Design review of a nanobody against a DUF6957 domain-containing protein

The nanobody covered a surface formed by the target's N-terminal helix, a neighboring stretch of strands and loops, and its C-terminal end. This surface mixed aliphatic and aromatic side chains with several aspartates. The target is a DUF6957 domain-containing protein from Gammaproteobacteria, possibly just one domain of it. All structures and binding outcomes described here were predicted by computation, not measured.

Target sequence: MKSLKEITELLYASGVPMPGSSMSDEDALSYARKNFPCGNFCLVRDWLWLDIETTDAQRHALEKTQRQPALIYAHQVVFDSERRWDVGDFVRSSLLHQFSKGFHFKTLNSVYLLLGPGSRKRANAGTIACLI

Starting nanobody: QVQLVESGGGSVQPGESLRLSCQASGRISDFVQMAWYRQAPGKQRELVARIPRIGRIKYGDSAWGRFTISRDNTRNTVYLQMTSLNVEDTAVYYCNGRRLEEGDNPRIVEYWGRGTQVTVSS

The two are predicted to dock like this:
Amino acid sequence: MKSLKEITELLYASGVPMPGSSMSDEDALSYARKNFPCGNFCLVRDWLWLDIETTDAQRHALEKTQRQPALIYAHQVVFDSERRWDVGDFVRSSLLHQFSKGFHFKTLNSVYLLLGPGSRKRANAGTIACLI
Amino acid sequence: QVQLVESGGGSVQPGESLRLSCQASGRISDFVQMAWYRQAPGKQRELVARIPRIGRIKYGDSAWGRFTISRDNTRNTVYLQMTSLNVEDTAVYYCNGRRLEEGDNPRIVEYWGRGTQVTVSS
């Protein structure tokens, strides 16, 4: 069982700083609507890039399905085009498909636009599973 | 299940202060984070302040410098001290907590209070 200490440290203790887009919420929303006119985007702040500890076999299996062992946990949703989350909610993404442009965290189903600074951390799969 | 109950709301004049309380039916030390949100009529819900079990307190832009979040683990209570209130602070204020629910499939569960009305009018 994962302890409260492990989860709290994962979500709130320091990690490796990682930049995101410097756009304001308003500019980022306009950007997202222009670049993703069919939706499936989520603007986030206070985000964590979580690298999932995997064996080589597990990583290989994910790559065969166009996925990488990483996901985003964000403390703040700014806007979600599909209205899956309210403004201010936290969100956990599915696994990474492609990262581009320094702030486009694309999964197979959505793109998470990473606004402002975040951090990057490693976590085991068991700890990550508690985030859903 | 844990319940969160807000109190301390009411009507005040601009410039005055209020202290909101949020009492949990369980231990607040079991939460990874406690927070206050607010929602004014016709507006989206917004973060006022959050206090994680460890790490830095975060304030929303509208609250910074005027509001203080704190907690008392022995009374299982989270407070929001609001000062220099203005008309734009009129809203329903909600207590929020994120708690690790243990069991066969541990997961973080979010709890919301029913809210307490704060009205600032001259």

Residues are numbered sequentially along each chain, not by an antibody scheme. Every mutation was in the binder and was made on the best design so far, which also served as its comparison.

The first design carried Arg98Gly in CDR3, and predicted affinity fell. The arginine had rested against the target's Phe90, whereas the glycine variant could not be placed reliably on the target. Removing the side chain probably uncovered that ring and may have loosened the loop.

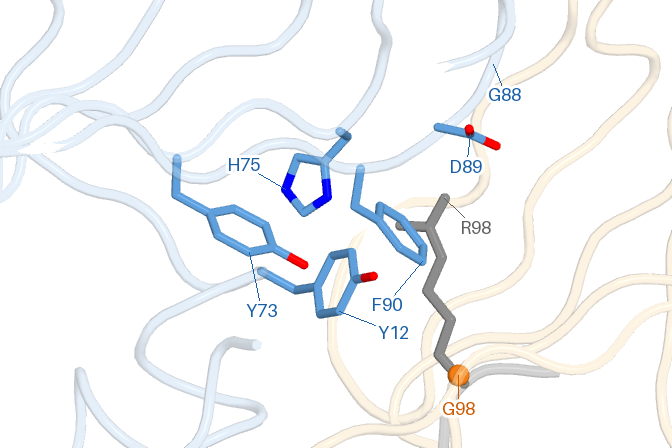
Arg98Gly near target Tyr73, His75 and Phe90, with the old side chain in gray, the new residue in orange and target residues in blue. The close-ups each come from a single predicted structure, whose polar contacts are dashed; the discussion ignores those that don't recur across predictions.

Ile108Leu, also in CDR3, was predicted to improve binding. Leucine kept isoleucine's contact with target Ile7 and its backbone hydrogen bond to target Cys130, and it also reached Phe90. Elsewhere, binder Arg98 gained a hydrogen bond to target His75, while binder Pro106 eased away from Cys130. Leucine branches farther from the backbone, which probably let it span the hydrophobic patch better. This became the best design so far, and Leu108 was carried forward.

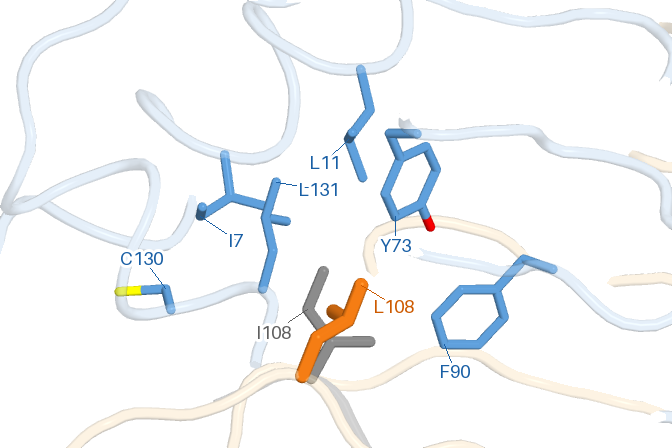
Ile108Leu among target Ile7, Leu11, Phe90 and Cys130.

With Arg50Pro in CDR2, computed binding went down sharply. The arginine had formed a salt bridge with target Asp46, and no dependable binding arrangement emerged for the variant. Proline removes both the charge and a backbone hydrogen-bond donor, so local distortion may have mattered as much as the lost pairing.

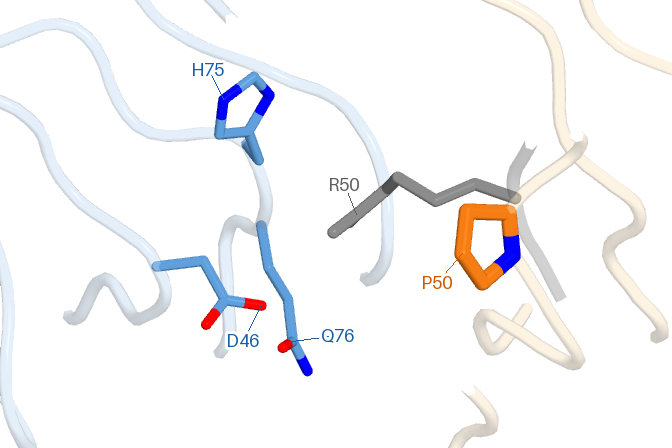
Arg50Pro laid onto the earlier design's pose, near target Asp46, His75 and Gln76.

The CDR2 mutation Arg53Tyr had a strongly negative predicted effect. Arg53 had lain along Leu4 and Thr8 of the target's helix, but with tyrosine the position of the nanobody became uncertain. A flexible arginine stem may follow this surface in a way that a rigid ring cannot.

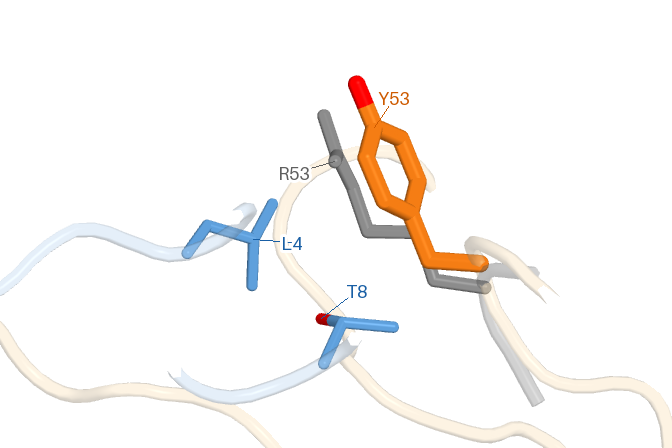
Arg53Tyr beside target Leu4 and Thr8.

Leu100Tyr in CDR3 underperformed in silico by a wide margin. The leucine had made a nonpolar contact with target Leu4, and the tyrosine design yielded no trustworthy complex. The larger, more polar side chain may have been hard to accommodate against the start of the helix.

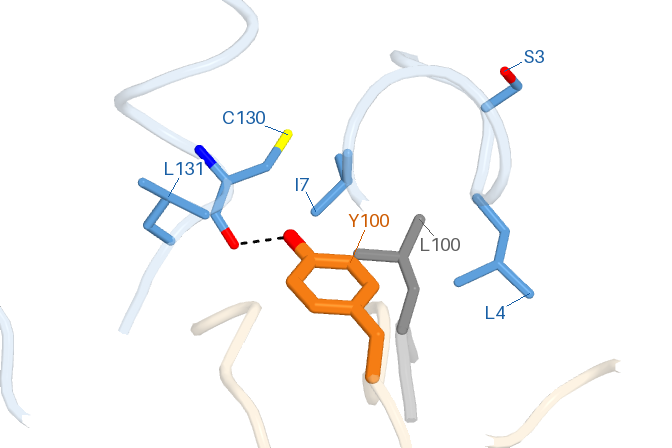
Leu100Tyr near target Ser3, Leu4 and Ile7.

Predicted affinity dropped steeply with Pro106Ile in CDR3. The proline had only grazed target Ala129 and Cys130, yet its replacement left the binding mode unresolved. Such light contact does not explain the loss, though proline's rigidity may have held the loop in shape.

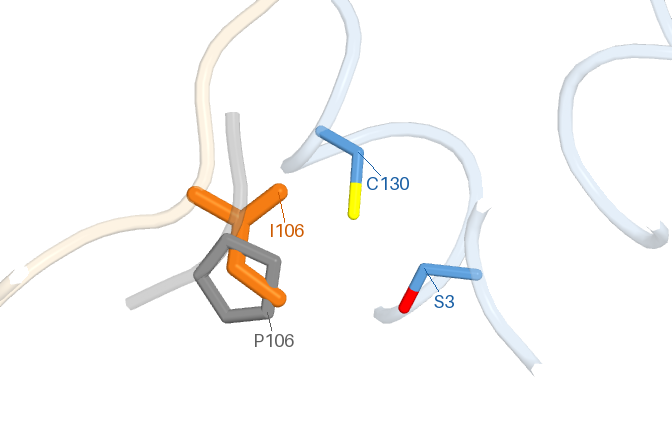
Pro106Ile near target Ser3 and Cys130.

Ser29Tyr in CDR1 was predicted to impair binding. Serine had sat at the fringe of the interface, just brushing target Leu4, and tyrosine found no consistent partner on the target. The added ring evidently gained nothing, but the contacts leave the decline unexplained.

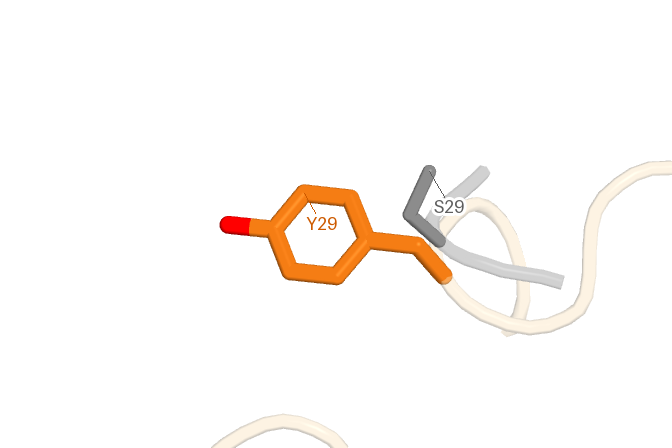
Ser29Tyr, with no target residue close enough to be drawn.

The next design made the CDR3 mutation Arg107Asn, and its computed binding went down greatly. Arg107 had only skimmed target Cys130 and Ile132, and the asparagine variant had no well-defined placement. Because Ile132 ends the target sequence used here, attraction to its terminal carboxylate is one possible role for the arginine, although no such salt bridge was seen.

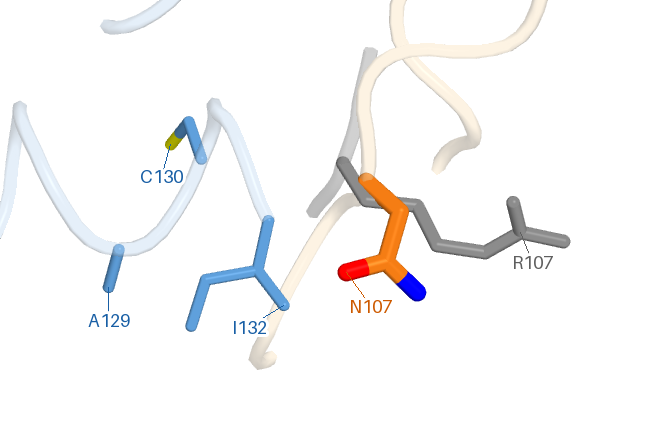
Arg107Asn laid onto the earlier design's pose, beside target Ala129, Cys130 and Ile132.

For Arg107Pro, the predicted effect was strongly negative. The light contacts with target Cys130 and Ile132 gave way to an unreliable model of the complex. Besides removing the charge, proline may have constrained the backbone next to binder Leu108, which hydrogen-bonded to Cys130.

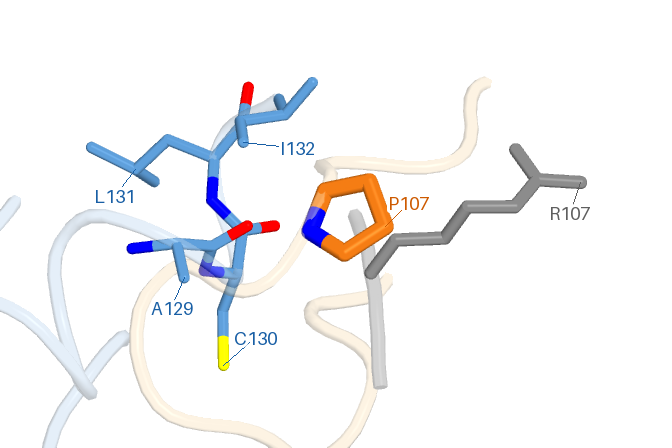
Arg107Pro laid onto the earlier design's pose, near target Ala129, Cys130, Leu131 and Ile132.

Arg98Glu was predicted to impair binding severely. In the best design so far, this CDR3 arginine hydrogen-bonded to target Tyr73 and to both the side chain and backbone of His75, while lying against Phe90. With glutamate, no convincing complex was obtained. A shorter, negative side chain cannot donate those bonds and would probably be unwelcome near the target's aspartates.

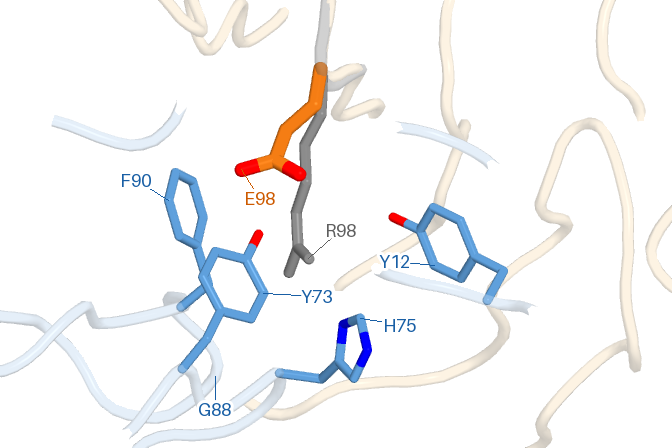
Arg98Glu laid onto the earlier design's pose, among target Tyr73, His75 and Phe90.

Gly55Leu in CDR2 underperformed in silico. Glycine had made only glancing contact with target Tyr12, whereas leucine settled against both Tyr12 and Ala13. However, binder Arg53 lost its contact with target Thr8, and binder Leu108 lost its contact with Phe90. The new bulk seems to have shifted the nanobody, costing more than it gained locally.

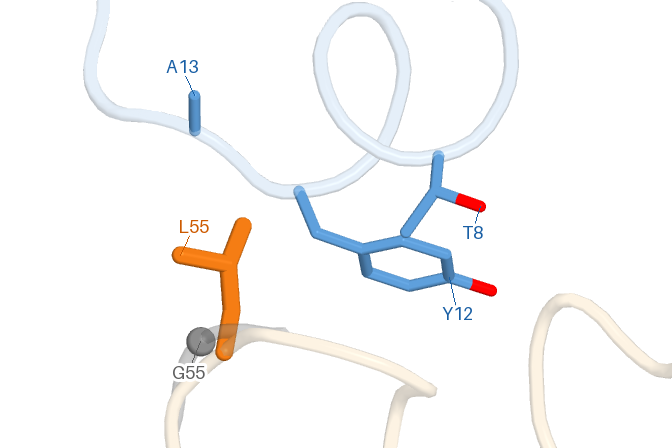
Gly55Leu beside target Thr8, Tyr12 and Ala13.

Computed binding went down heavily with Arg53Phe in CDR2. The arginine's fit along target Leu4 and Thr8 was replaced by an uncertain placement. Since tyrosine had behaved alike, its hydroxyl was unlikely to be the problem. The ring shape or the lost positive charge could account for both results.

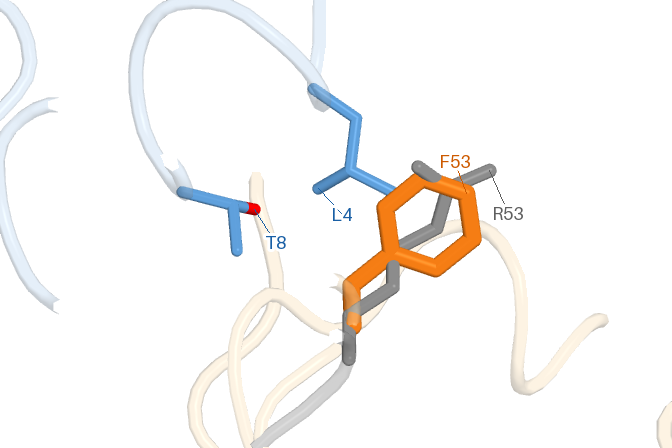
Arg53Phe beside target Leu4 and Thr8.

Leu108Lys in CDR3 brought a large fall in predicted affinity. Leucine had bridged target Ile7 and Phe90 while its backbone bonded to Cys130, and the lysine variant could not be docked with any certainty. Burying a charge in this hydrophobic patch was probably costly.

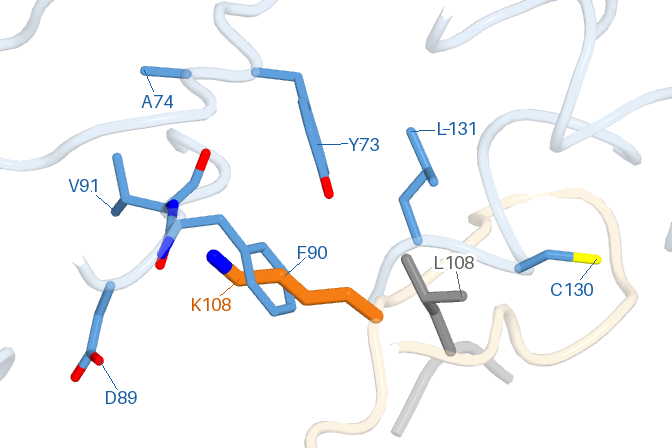
Leu108Lys laid onto the earlier design's pose, near target Tyr73, Phe90, Cys130 and Leu131.

Arg107Phe greatly underperformed the best design so far in silico. Where the CDR3 arginine had lightly met target Cys130 and Ile132, phenylalanine gave no settled binding mode. Hydrophobic bulk apparently could not stand in for arginine, even beside nonpolar residues.

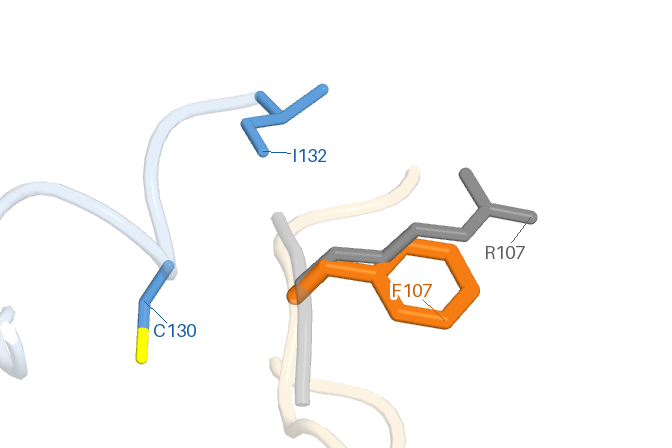
Arg107Phe beside target Cys130 and Ile132.

The predicted effect of Arg107Trp was negative, though less so than for the other replacements at this position. Again, the faint contacts with target Cys130 and Ile132 were exchanged for a poorly defined complex. Small polar, cyclic and aromatic residues had all done worse, suggesting a need for arginine's charge or flexible reach. The contacts do not show why tryptophan cost less.

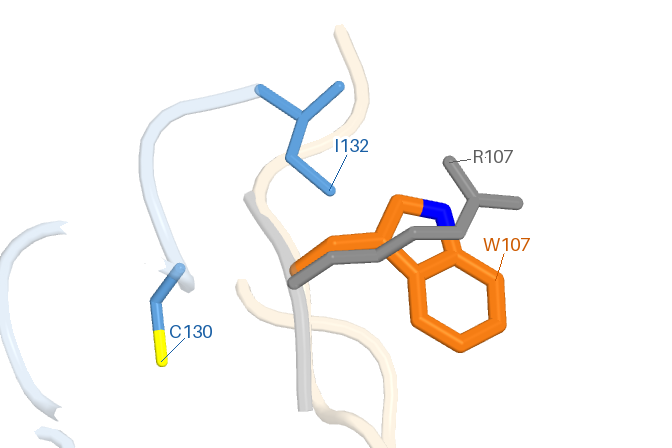
Arg107Trp beside target Cys130 and Ile132.

With Val32Tyr in CDR1, predicted affinity fell. Valine had touched target Tyr12, and tyrosine kept that contact while reaching Leu11 and hydrogen-bonding to Tyr73. Meanwhile, binder Arg98 traded a hydrogen bond to target His75 for one to the Gly88 backbone, and binder Leu108 lost its backbone bond to Cys130. The larger ring probably displaced CDR3 from a more favorable position.

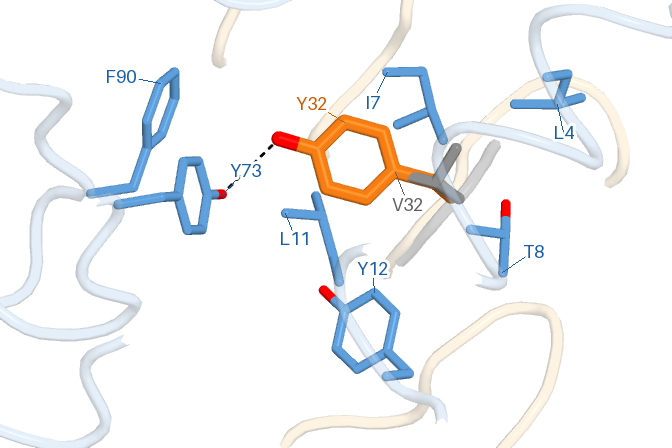
Val32Tyr among target Leu11, Tyr12, Tyr73 and Phe90.

Arg98Leu in CDR3 was predicted to impair binding. Arginine had combined hydrogen bonds to target Tyr73 and His75 with contact on Phe90, and the leucine design had no reliable placement. Leucine could in principle cover a ring but cannot make those bonds. Together with glycine and glutamate, it suggested that the site favors a long, positively charged hydrogen-bond donor.

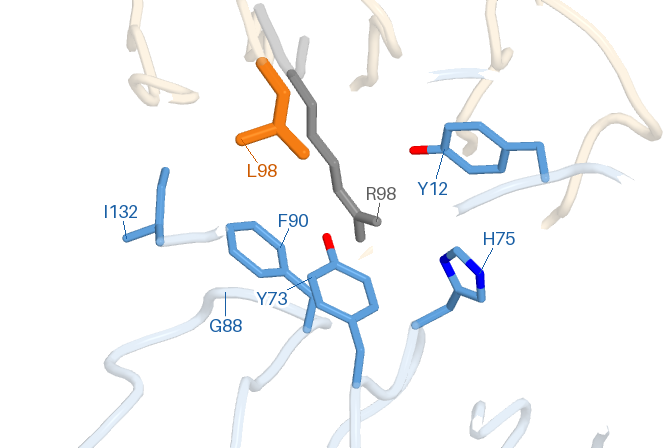
Arg98Leu among target Tyr73, His75 and Phe90.

Glu110Arg in CDR3 outperformed the best design so far in silico by a wide margin. Glutamate had rested on target Phe90 with its negative charge close to that of Asp89. Arginine kept the Phe90 contact and formed a salt bridge with Asp89, and turning repulsion into attraction probably drove the gain. Binder framework residue Tyr37 also gained contacts with target Asp86 and Asp89, including a hydrogen bond to the latter, while no longer lying against Gly88. Binder Gln33 lost its close packing against target Tyr12, and binder Arg50 lost its salt bridge to Asp46. Arg110 was kept.

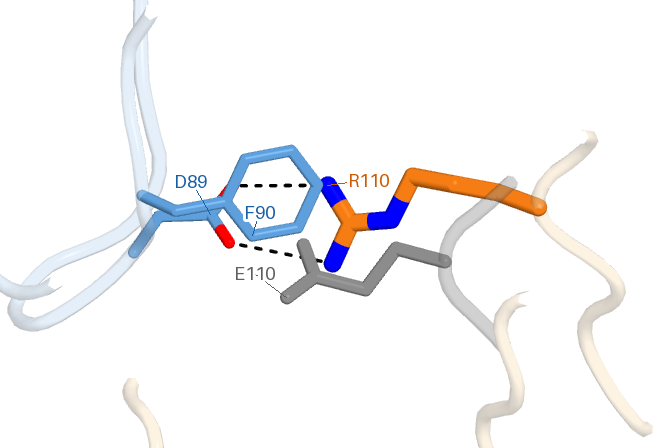
Glu110Arg beside target Asp89 and Phe90.

The best design overall combined Ile108Leu and Glu110Arg. Its predicted binding was far better than that of the starting nanobody, although the modelled interface was only moderately confident.

Final nanobody: QVQLVESGGGSVQPGESLRLSCQASGRISDFVQMAWYRQAPGKQRELVARIPRIGRIKYGDSAWGRFTISRDNTRNTVYLQMTSLNVEDTAVYYCNGRRLEEGDNPRLVRYWGRGTQVTVSS

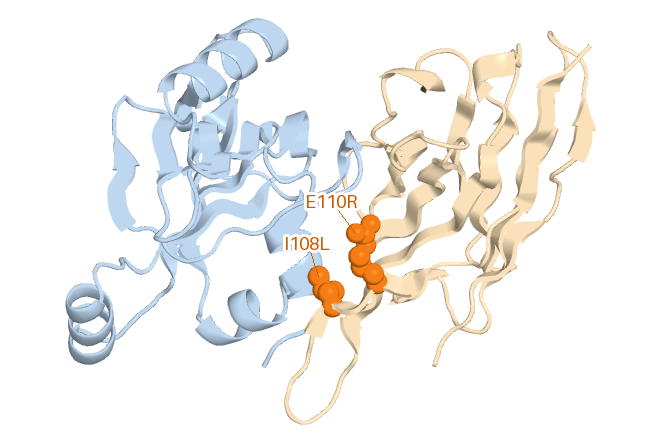
The whole final complex, with the target in pale blue, the binder in pale orange and the side chains changed by Ile108Leu and Glu110Arg as orange spheres.

Against this target, the predictions favored an interface carried largely by CDR3. Binder position 110 did best as an arginine paired with target Asp89, and position 98 as an arginine bonding to Tyr73 and covering Phe90. Position 108 favored a hydrophobic leucine against target Ile7, with its backbone bonded to Cys130. Leu100 by the helix, Pro106 and Arg107 all appeared worth preserving, even though the last two made little contact.

In CDR2, the predictions favored a flexible Arg53 along target Leu4 and Thr8, and Arg50 over proline, although its salt bridge to Asp46 was dispensable. Other binder contacts supported the final model but were never tested by mutation. Gln33, Pro52 and Ile54 met the target's helix, Lys58 paired with Asp46, and framework residues Tyr37 and Gln44 through Leu47 engaged the target from Trp85 to Asp89.

The predictions argued against negative charge at binder positions 98 and 110, lysine at 108, proline at 50 or 107, and aromatic rings at 29, 53, 100 or 107. They also favored keeping Val32 and Gly55 small, since larger side chains there gained local contacts while disturbing others across the interface.